Q: The target is the PpiC domain of the chaperone SurA from Pseudoalteromonas translucida: TTETRSRHILIKPSIILSEEKARSMLAGFVKDLRADKADFAKLAKEYSEDPGSALKGGEYDWADPTSYVPAFRDTLLSLKQNEISEPFRSQFGWHIVQLLD

The starting binder is a nanobody: QVQLVESGGGLVQAGGSLRLSCAASGFTGIIQAMAWFRRAPGKEREFVAAIRFILGPLYYADSVKGRFTISRDHAKNTVSLQMNSLRPEDTAVYYCAALVLSSPQVRREESYDYWGQGTRVTVSA

Modelled complex:
């Protein structure tokens, strides 16, 4: 089974941050990243609410992608190498993910 | 104080099964991942299995895939390792580890912030 290496940014909606706002923040990050006007690792360190990866640029080392929660799994499996996803929702909040390998 | 306490070790014949448990207590921060490592006599400590609590990915060493299953009990900050089809080569002291800070590499022992004292597993031929 092929393992993947990836990085992601998680933004959690809350009483003060709506679902739409969380998604639109990530959409803005995607635009800037695709234009080479932002750095994924810096955005993860500044904005990501996944403490297990945020301070290390959002990275998750080699894992079997089928072991991730469904939304993350399905998104990750749809990506080409180095491709950054559109924002997507999981039970943890809104994400973007980049397939690194 | 912060503690990881392993249990469930013992002596078992080849082909048998054991279930290890690791209970975490005293943590003020949120645990991000938990893992099992093992040290066989005369060998370096090696990775066995891990689970991240966010997004849920599971990680296994090649030598245990299909035989061992890591799982967590959300209610108790407890992680278990179900070990089936045990072989003499699985003989080792098994250590539980917890990641509280940030790391991309859950297979590396350097990523883990807290360690248990270990539980001994002996698999006889």
């Amino acid at each position: 089974t092929t393992e993947t290496r990836s990085r992601h940014i998680l933004i959690k909606p809350s009483i003060i941050l709506s679902e739409e706002k969380a998604r639109s923040m990530l959409a803005g990050f995607v635009k800037d990243l695709r234009a080479d006007k932002a750095d994924f690792a810096k955005l993860a360190k500044e904005y990501s609410e996944d403490p297990g990866s945020a301070l290390k640029g959002g990275e998750y080392d080699w894992a079997d992608p089928t072991s991730y929660v469904p939304a993350f799994r399905d998104t990750l499996l749809s990506l080409k190498q180095n491709e950054i996803s559109e924002p997507f929702r999981s039970q943890f909040g809104w994400h973007i993910v980049q397939l690194l390998d | 104080q912060v503690q990881l306490v392993e249990s469930g070790g013992g002596l078992v014949q080849a082909g048998g099964s054991l279930r290890l448990s690791c209970a975490a207590s005293g943590f003020t921060g949120i645990i991000q991942a938990m893992a099992w490592f093992r040290r066989a006599p005369g060998k370096e400590r090696e990775f066995v299995a891990a689970i991240r609590f966010i997004l849920g990915p599971l990680y296994y060493a090649d030598s245990v895939k299909g035989r061992f299953t890591i799982s967590r009990d959300h209610a108790k900050n407890t992680v278990s390792l179900q070990m089936n089809s045990l072989r003499p080569e699985d003989t080792a002291v098994y250590y539980c580890a917890a990641l509280v800070l940030s790391s991309p590499q859950v297979r590396r022992e350097e990523s883990y912030d807290y360690w248990g004292q270990g539980t001994r597993v002996t698999v006889s031929a």

Where do they meet?

A: At a site made mostly of target loops. With each chain numbered sequentially, not by an antibody scheme, the binder's CDR2 sets Leu55 among the rings of target His8, Tyr60, Tyr68, Phe72 and Phe92. CDR1 and CDR3 meet the loop around target Pro51 and Gly52, and CDR3 also reaches target Asp61 and Glu3. All structures and outcomes here are predictions, untested by experiment.

Q: What does swapping binder Leu101 to Gly do?

A: This CDR3 leucine only grazes target Pro51 and Gly52. Predicted affinity rises, and the variant becomes the best design so far. Glycine makes just as little contact, so the contacts don't explain the gain; it may let the loop settle more comfortably.

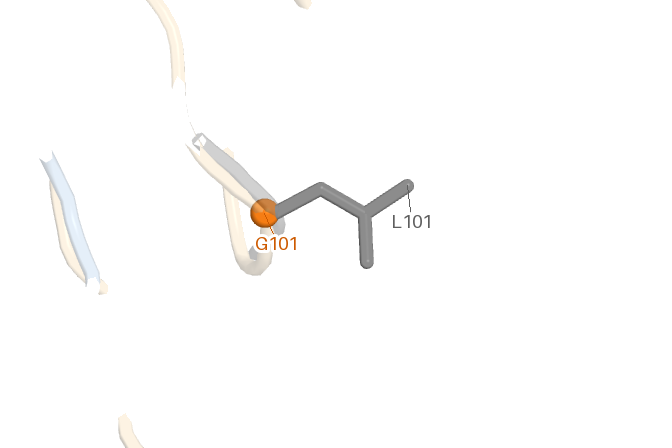
Binder Leu101 to Gly, with the old side chain gray and the new residue orange; target residues, blue in close-ups, are too distant to appear here. Only one of the repeated predictions is pictured each time, with dashes for its possible hydrogen bonds; the description keeps to bonds found in a majority of the models.

Q: With Gly101 kept, what about Gln32 to Tyr?

A: Gln32, in CDR1, rests against target Pro51 and Gly52 and hydrogen-bonds to the latter's backbone. The variant ranks worse. Tyrosine keeps the packing but loses that bond, although binder Ile54 gains a backbone hydrogen bond to target Tyr60. The ring may be too bulky beside this loop.

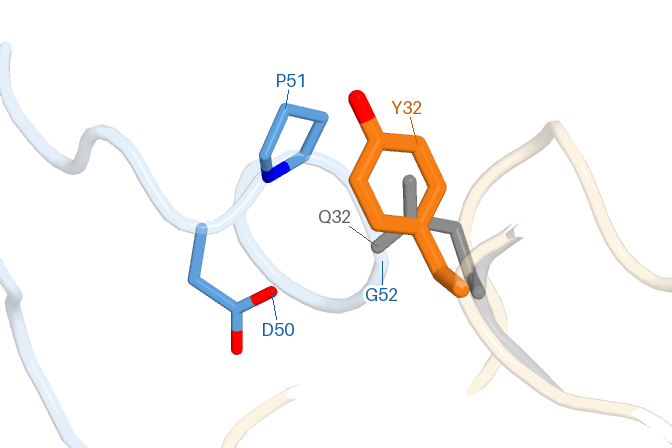
Binder Gln32 to Tyr, beside target Asp50, Pro51 and Gly52.

Q: And Arg52 to Gln?

A: The binder's Arg52, in CDR2, lies against target Tyr60. The modelled interface deteriorates sharply, and no reliable pose emerges. Arginine's long chain and flat, charged tip suit an aromatic neighbour, and glutamine may be unable to stand in for them.

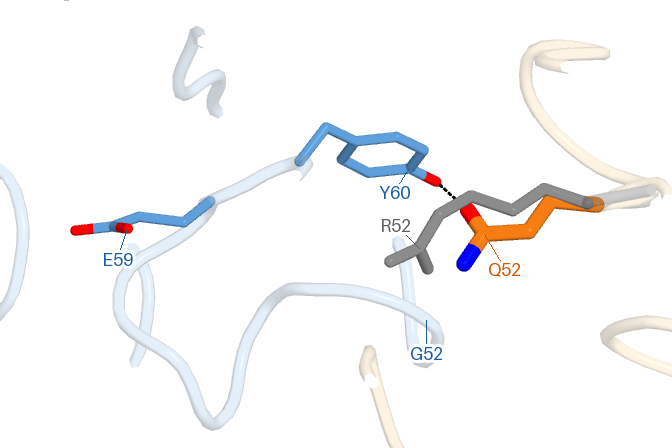
Binder Arg52 to Gln, with target Gly52, Glu59 and Tyr60.

Q: How does a hydrophobic residue fare there, Arg52 to Val?

A: The same contact with target Tyr60 is at stake. This variant ranks far worse and cannot be placed with confidence. Valine probably lacks the reach, and it has no positive charge to complement the nearby target Glu59.

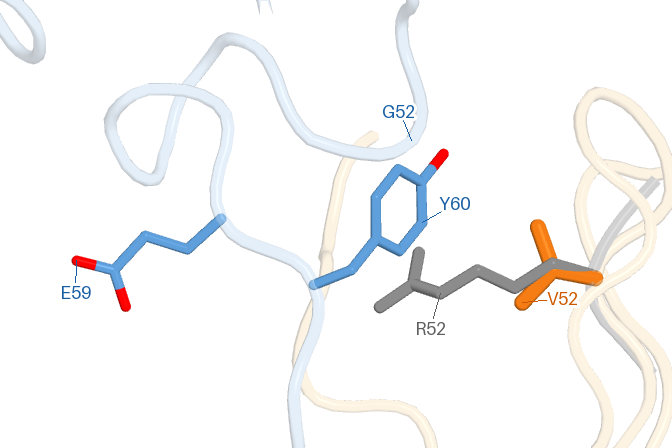
Binder Arg52 to Val, with target Gly52, Glu59 and Tyr60.

Q: What happens with Arg107 to Ser?

A: This CDR3 arginine forms a salt bridge with target Glu3 and a hydrogen bond to the backbone of target Trp62. The swap is predicted to weaken binding. Serine makes no lasting contact, and although binder Lys65 now pairs with target Glu3, that apparently does not cover the loss.

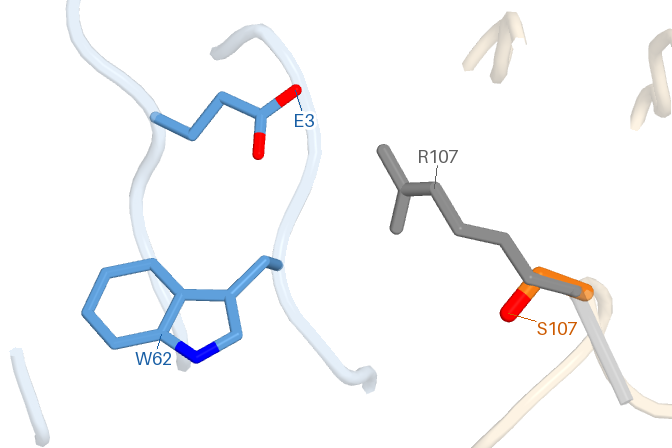
Binder Arg107 to Ser, near target Glu3 and Trp62.

Q: What about Gly56 to His together with Ser102 to Ile?

A: Binder Gly56, in CDR2, brushes target Ser67. Ser102, in CDR3, hydrogen-bonds to the backbone of target Pro51, Gly52, Ser53 and Leu55, and packs against that leucine. Predicted affinity falls steeply, with no dependable pose. Isoleucine has no hydroxyl to offer the loop, and histidine may crowd CDR2, but their effects cannot be separated.

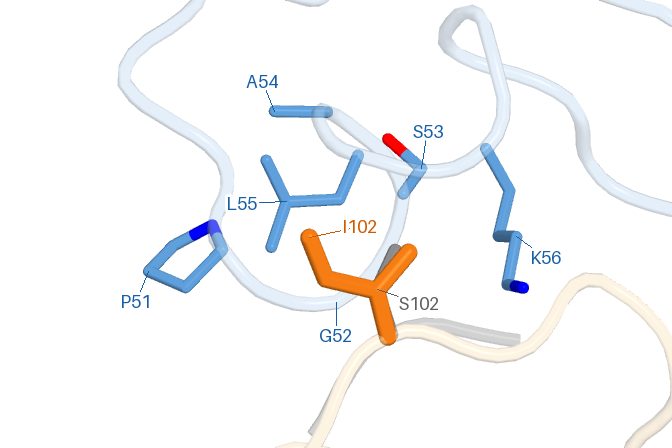
Binder Ser102 to Ile, laid onto the earlier design's pose beside target Pro51 through Lys56.

Q: Back in CDR1, what does Gln32 to Asn do?

A: The glutamine has its packing against target Pro51 and Gly52, plus the hydrogen bond to that glycine. The modelled interface improves, making this the best design so far. Asparagine retains the packing without the bond, which suggests that the bond is dispensable and a shorter side chain fits more easily.

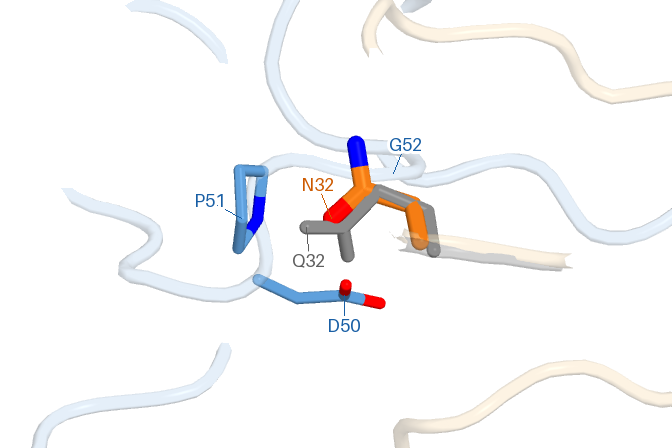
Binder Gln32 to Asn, beside target Asp50, Pro51 and Gly52.

Q: Carrying Asn32 and Gly101 forward, how does Arg52 to Asn fare?

A: The arginine still leans on target Tyr60. The variant ranks far worse. Asparagine keeps that contact, but binder Ile54 and Leu55 both lose target Phe92, and the leucine also loses target His95. Binder Pro57, Tyr59 and Lys65 pick up target Tyr60, Trp62 and Glu3, respectively. The binder seems to shift, so arginine may help seat CDR2 in the aromatic pocket.

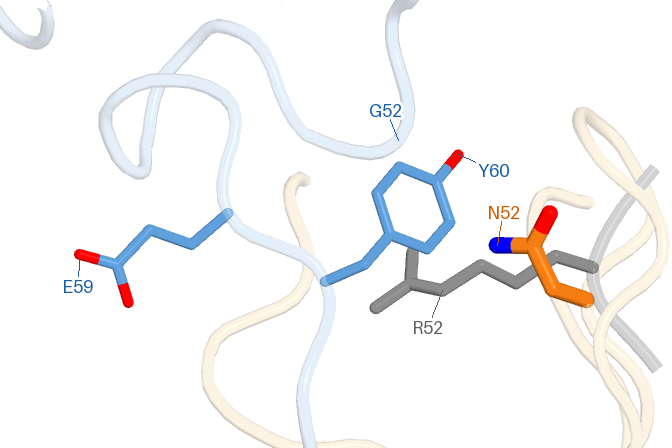
Binder Arg52 to Asn, with target Gly52, Glu59 and Tyr60.

Q: And Asn32 to Ser?

A: Asn32 sits against target Pro51 and Gly52. Predicted affinity is about level, so asparagine stays. Serine hardly reaches those residues, but hydrogen bonds appear from binder Arg52 to the target Gly52 backbone, and between the backbones of binder Ser102 and target Pro51. These may offset the lost packing.

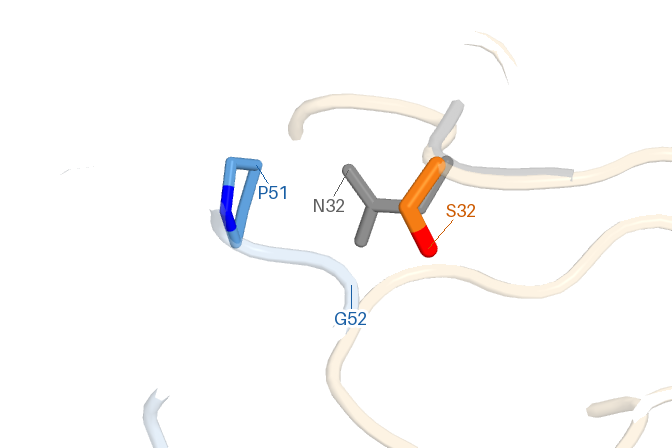
Binder Asn32 to Ser, beside target Pro51 and Gly52.

Q: What comes of pairing Leu55 to Phe with Tyr59 to Phe?

A: Both are in CDR2. Binder Leu55 nestles among target His8, Tyr60, Tyr68, Phe72, Phe92 and His95 and shares a backbone hydrogen bond with target Val69, while binder Tyr59 touches target Ala63. The pair is predicted to weaken binding greatly, leaving the pose uncertain. Phenylalanine may overfill the pocket, though the loss of the tyrosine hydroxyl could also matter.

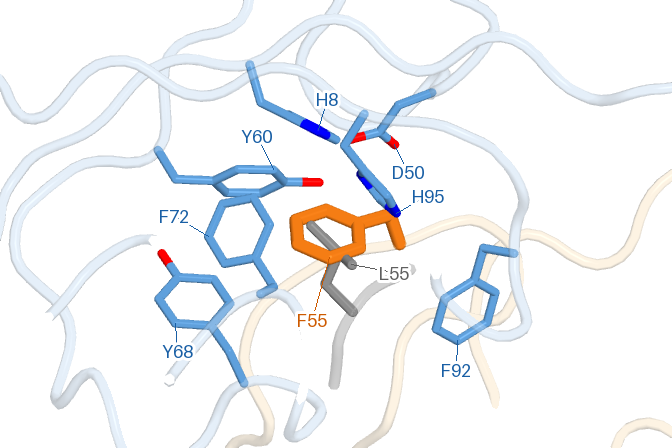
Binder Leu55 to Phe, among target residues including His8, Tyr60, Tyr68, Phe72 and Phe92.

Q: What about Pro104 to His?

A: This CDR3 proline packs against target Lys56 and Glu59, and its backbone bonds to that of target Asp61. The modelled interface deteriorates markedly. Histidine keeps the bond and the glutamate contact but loses the lysine, while binder Ser102 and Gln105 let go of target Ser53 and Asp61, respectively. New contacts from binder Arg52, Pro57 and Lys65 do not compensate. Proline's rigidity probably holds its neighbours in position.

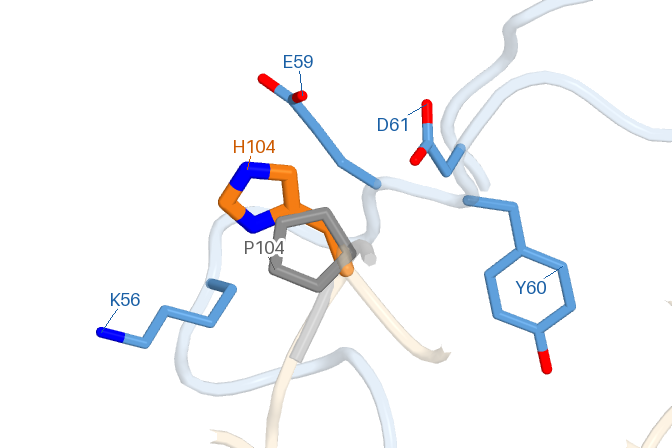
Binder Pro104 to His, with target Lys56, Glu59, Tyr60 and Asp61.

Q: And next door, Gln105 to Arg?

A: Gln105 lies against target Asp61 and hydrogen-bonds to it. The variant ranks about the same, and glutamine is retained. Arginine keeps the packing but forms neither that bond nor a salt bridge, while binder Arg52 gains a bond to the target Gly52 backbone. Either long polar side chain seems acceptable.

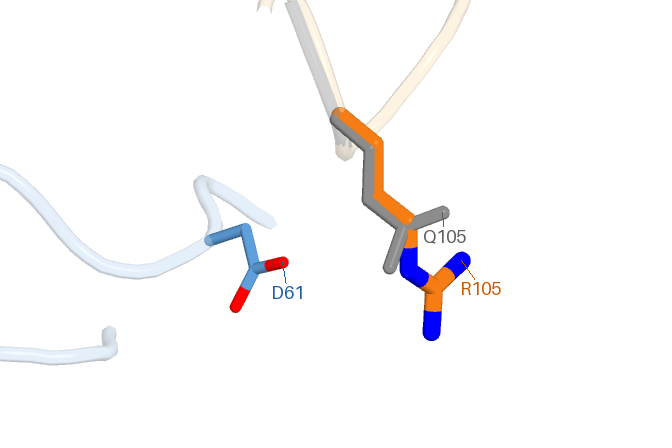
Binder Gln105 to Arg, beside target Asp61.

Q: What does Asn32 to Glu do?

A: It replaces the neutral amide resting on target Pro51 and Gly52. Predicted affinity falls a long way, and no trustworthy pose remains. The similarly sized glutamine could sit here, so charge is the likely cause, perhaps through repulsion from target Asp50.

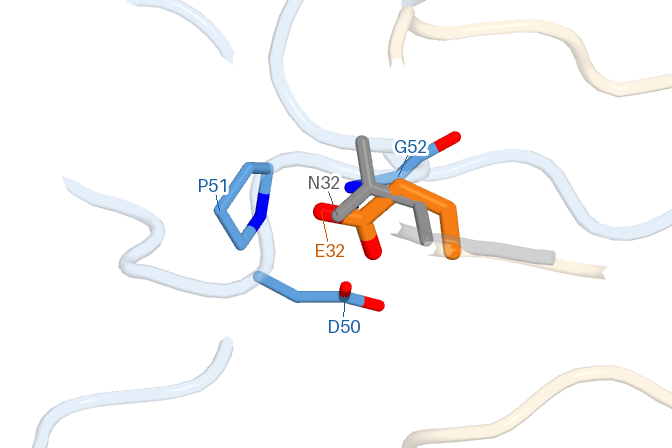
Binder Asn32 to Glu, beside target Asp50, Pro51 and Gly52.

Q: How about Gly101 to Leu, now that Asn32 is present?

A: The glycine has only glancing contact with target Pro51 and Gly52. Restoring leucine ranks worse, in agreement with the earlier comparison. Its contacts are equally faint, so the preference may lie in the shape of CDR3 itself.

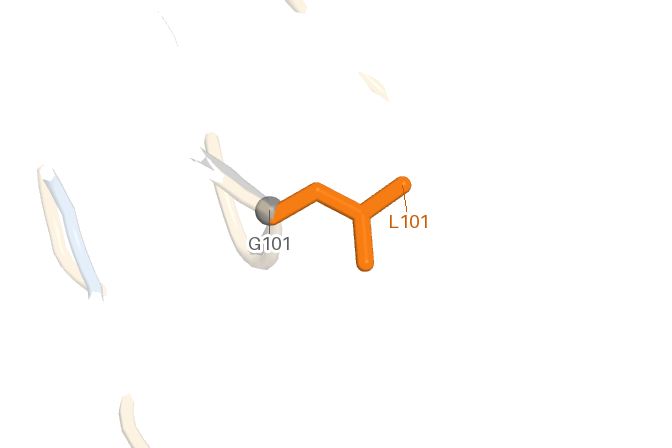
Binder Gly101 to Leu, with no target residue near enough to be drawn.

Q: And Arg52 to Ile?

A: This again changes the residue lying against target Tyr60. The swap is predicted to weaken binding severely, and the binder has no clear placement. As with valine, a branched hydrophobic side chain appears to be no substitute for arginine's length and charge.

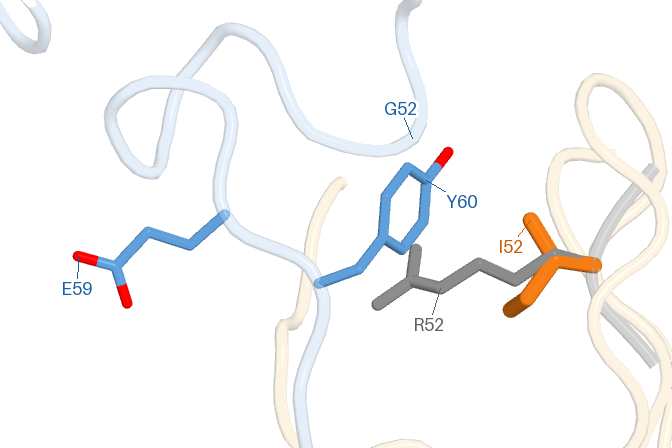
Binder Arg52 to Ile, with target Gly52, Glu59 and Tyr60.

Q: What happens with Ile30 to Ser plus Ile54 to Val?

A: Ile30, in CDR1, has no stable contact, while Ile54, in CDR2, packs against target Asp50 and Phe92. Predicted affinity rises, and both swaps join the best design so far. Ser30 skims target Pro51. Val54 keeps the packing and adds a backbone hydrogen bond to target Tyr60, and binder Arg52 bonds to the target Gly52 backbone. The smaller residues may let the loops settle closer, but neither can be credited alone.

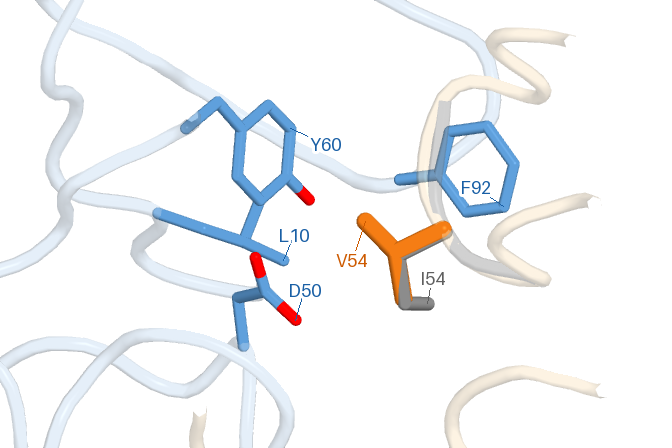
Binder Ile54 to Val, with target Leu10, Asp50, Tyr60 and Phe92.

Q: On that design, what about Arg52 to Asp with Gln105 to Arg?

A: Binder Arg52 now engages target Gly52 and Tyr60, and Gln105 packs and hydrogen-bonds with target Asp61. The variant ranks far worse, without a convincing pose. Gln105 to Arg alone made little difference earlier, so suspicion falls on the aspartate, which is short and brings negative charge near target Glu59.

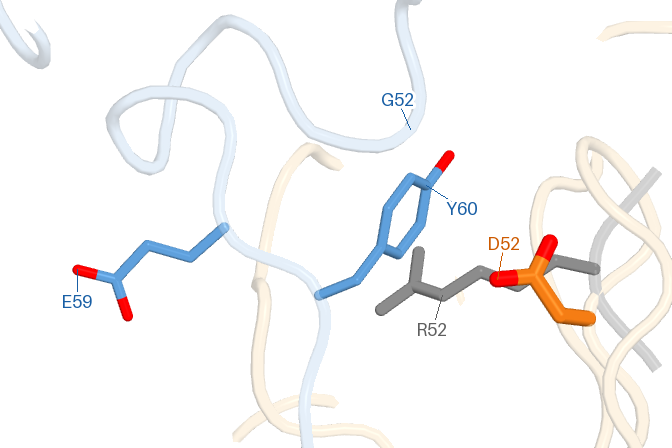
Binder Arg52 to Asp, with target Gly52, Glu59 and Tyr60.

Q: And Tyr59 to Pro with Pro104 to Val?

A: Binder Tyr59 rests on target Ala63, while Pro104 meets target Lys56, Glu59 and the backbone of Asp61. The modelled interface deteriorates badly, and the pose is unresolved. Adding proline might distort CDR2 and removing it might loosen CDR3; either or both could be responsible.

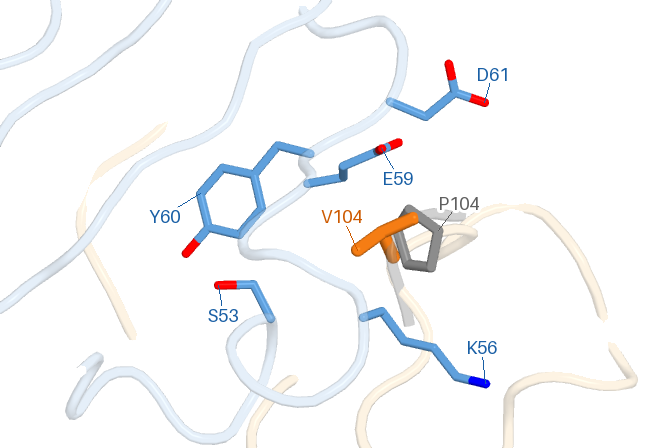
Binder Pro104 to Val, laid onto the earlier design's pose near target Ser53, Lys56, Glu59, Tyr60 and Asp61.

Q: Which design is best overall?

A: The one combining Ile30 to Ser, Gln32 to Asn, Ile54 to Val and Leu101 to Gly. It ranks far better than the start and has a confidently predicted interface. Its sequence is: QVQLVESGGGLVQAGGSLRLSCAASGFTGSINAMAWFRRAPGKEREFVAAIRFVLGPLYYADSVKGRFTISRDHAKNTVSLQMNSLRPEDTAVYYCAALVGSSPQVRREESYDYWGQGTRVTVSA

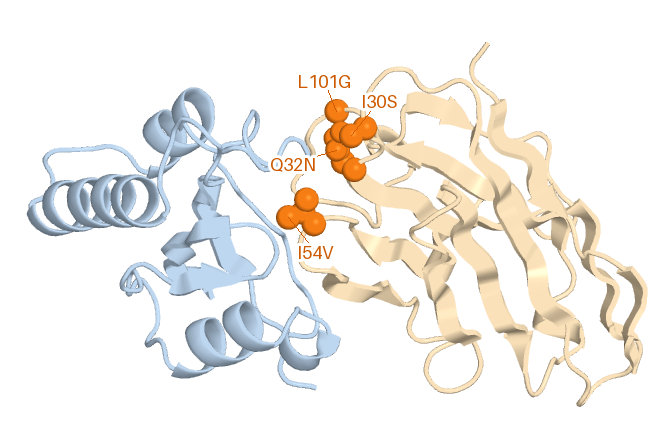
The whole final complex, with the target pale blue, the binder pale orange and side chains that differ from the start as orange spheres.

Q: So what does this target want from a binder?

A: In CDR2, the predictions favor leucine at binder position 55 for the aromatic pocket, a compact hydrophobic residue at 54, and a long, positive arginine at 52 beside target Tyr60. In CDR3, they favor glycine at 101, a rigid proline at 104 and arginine at 107 opposite target Glu3. A small hydroxyl-bearing Ser102 appears to suit the target's loop backbone, while 105 accepts glutamine or arginine. In CDR1, position 32 does best with a small, neutral, polar residue, asparagine or serine.

The predictions argue against replacing binder Arg52, Pro104 or Arg107, putting a large ring or negative charge at 32, and using leucine at 101. Extra bulk at 55, 56 or 102 and proline at 59 also look risky, though that evidence, like the support for Ser30 and Val54, comes only from paired swaps.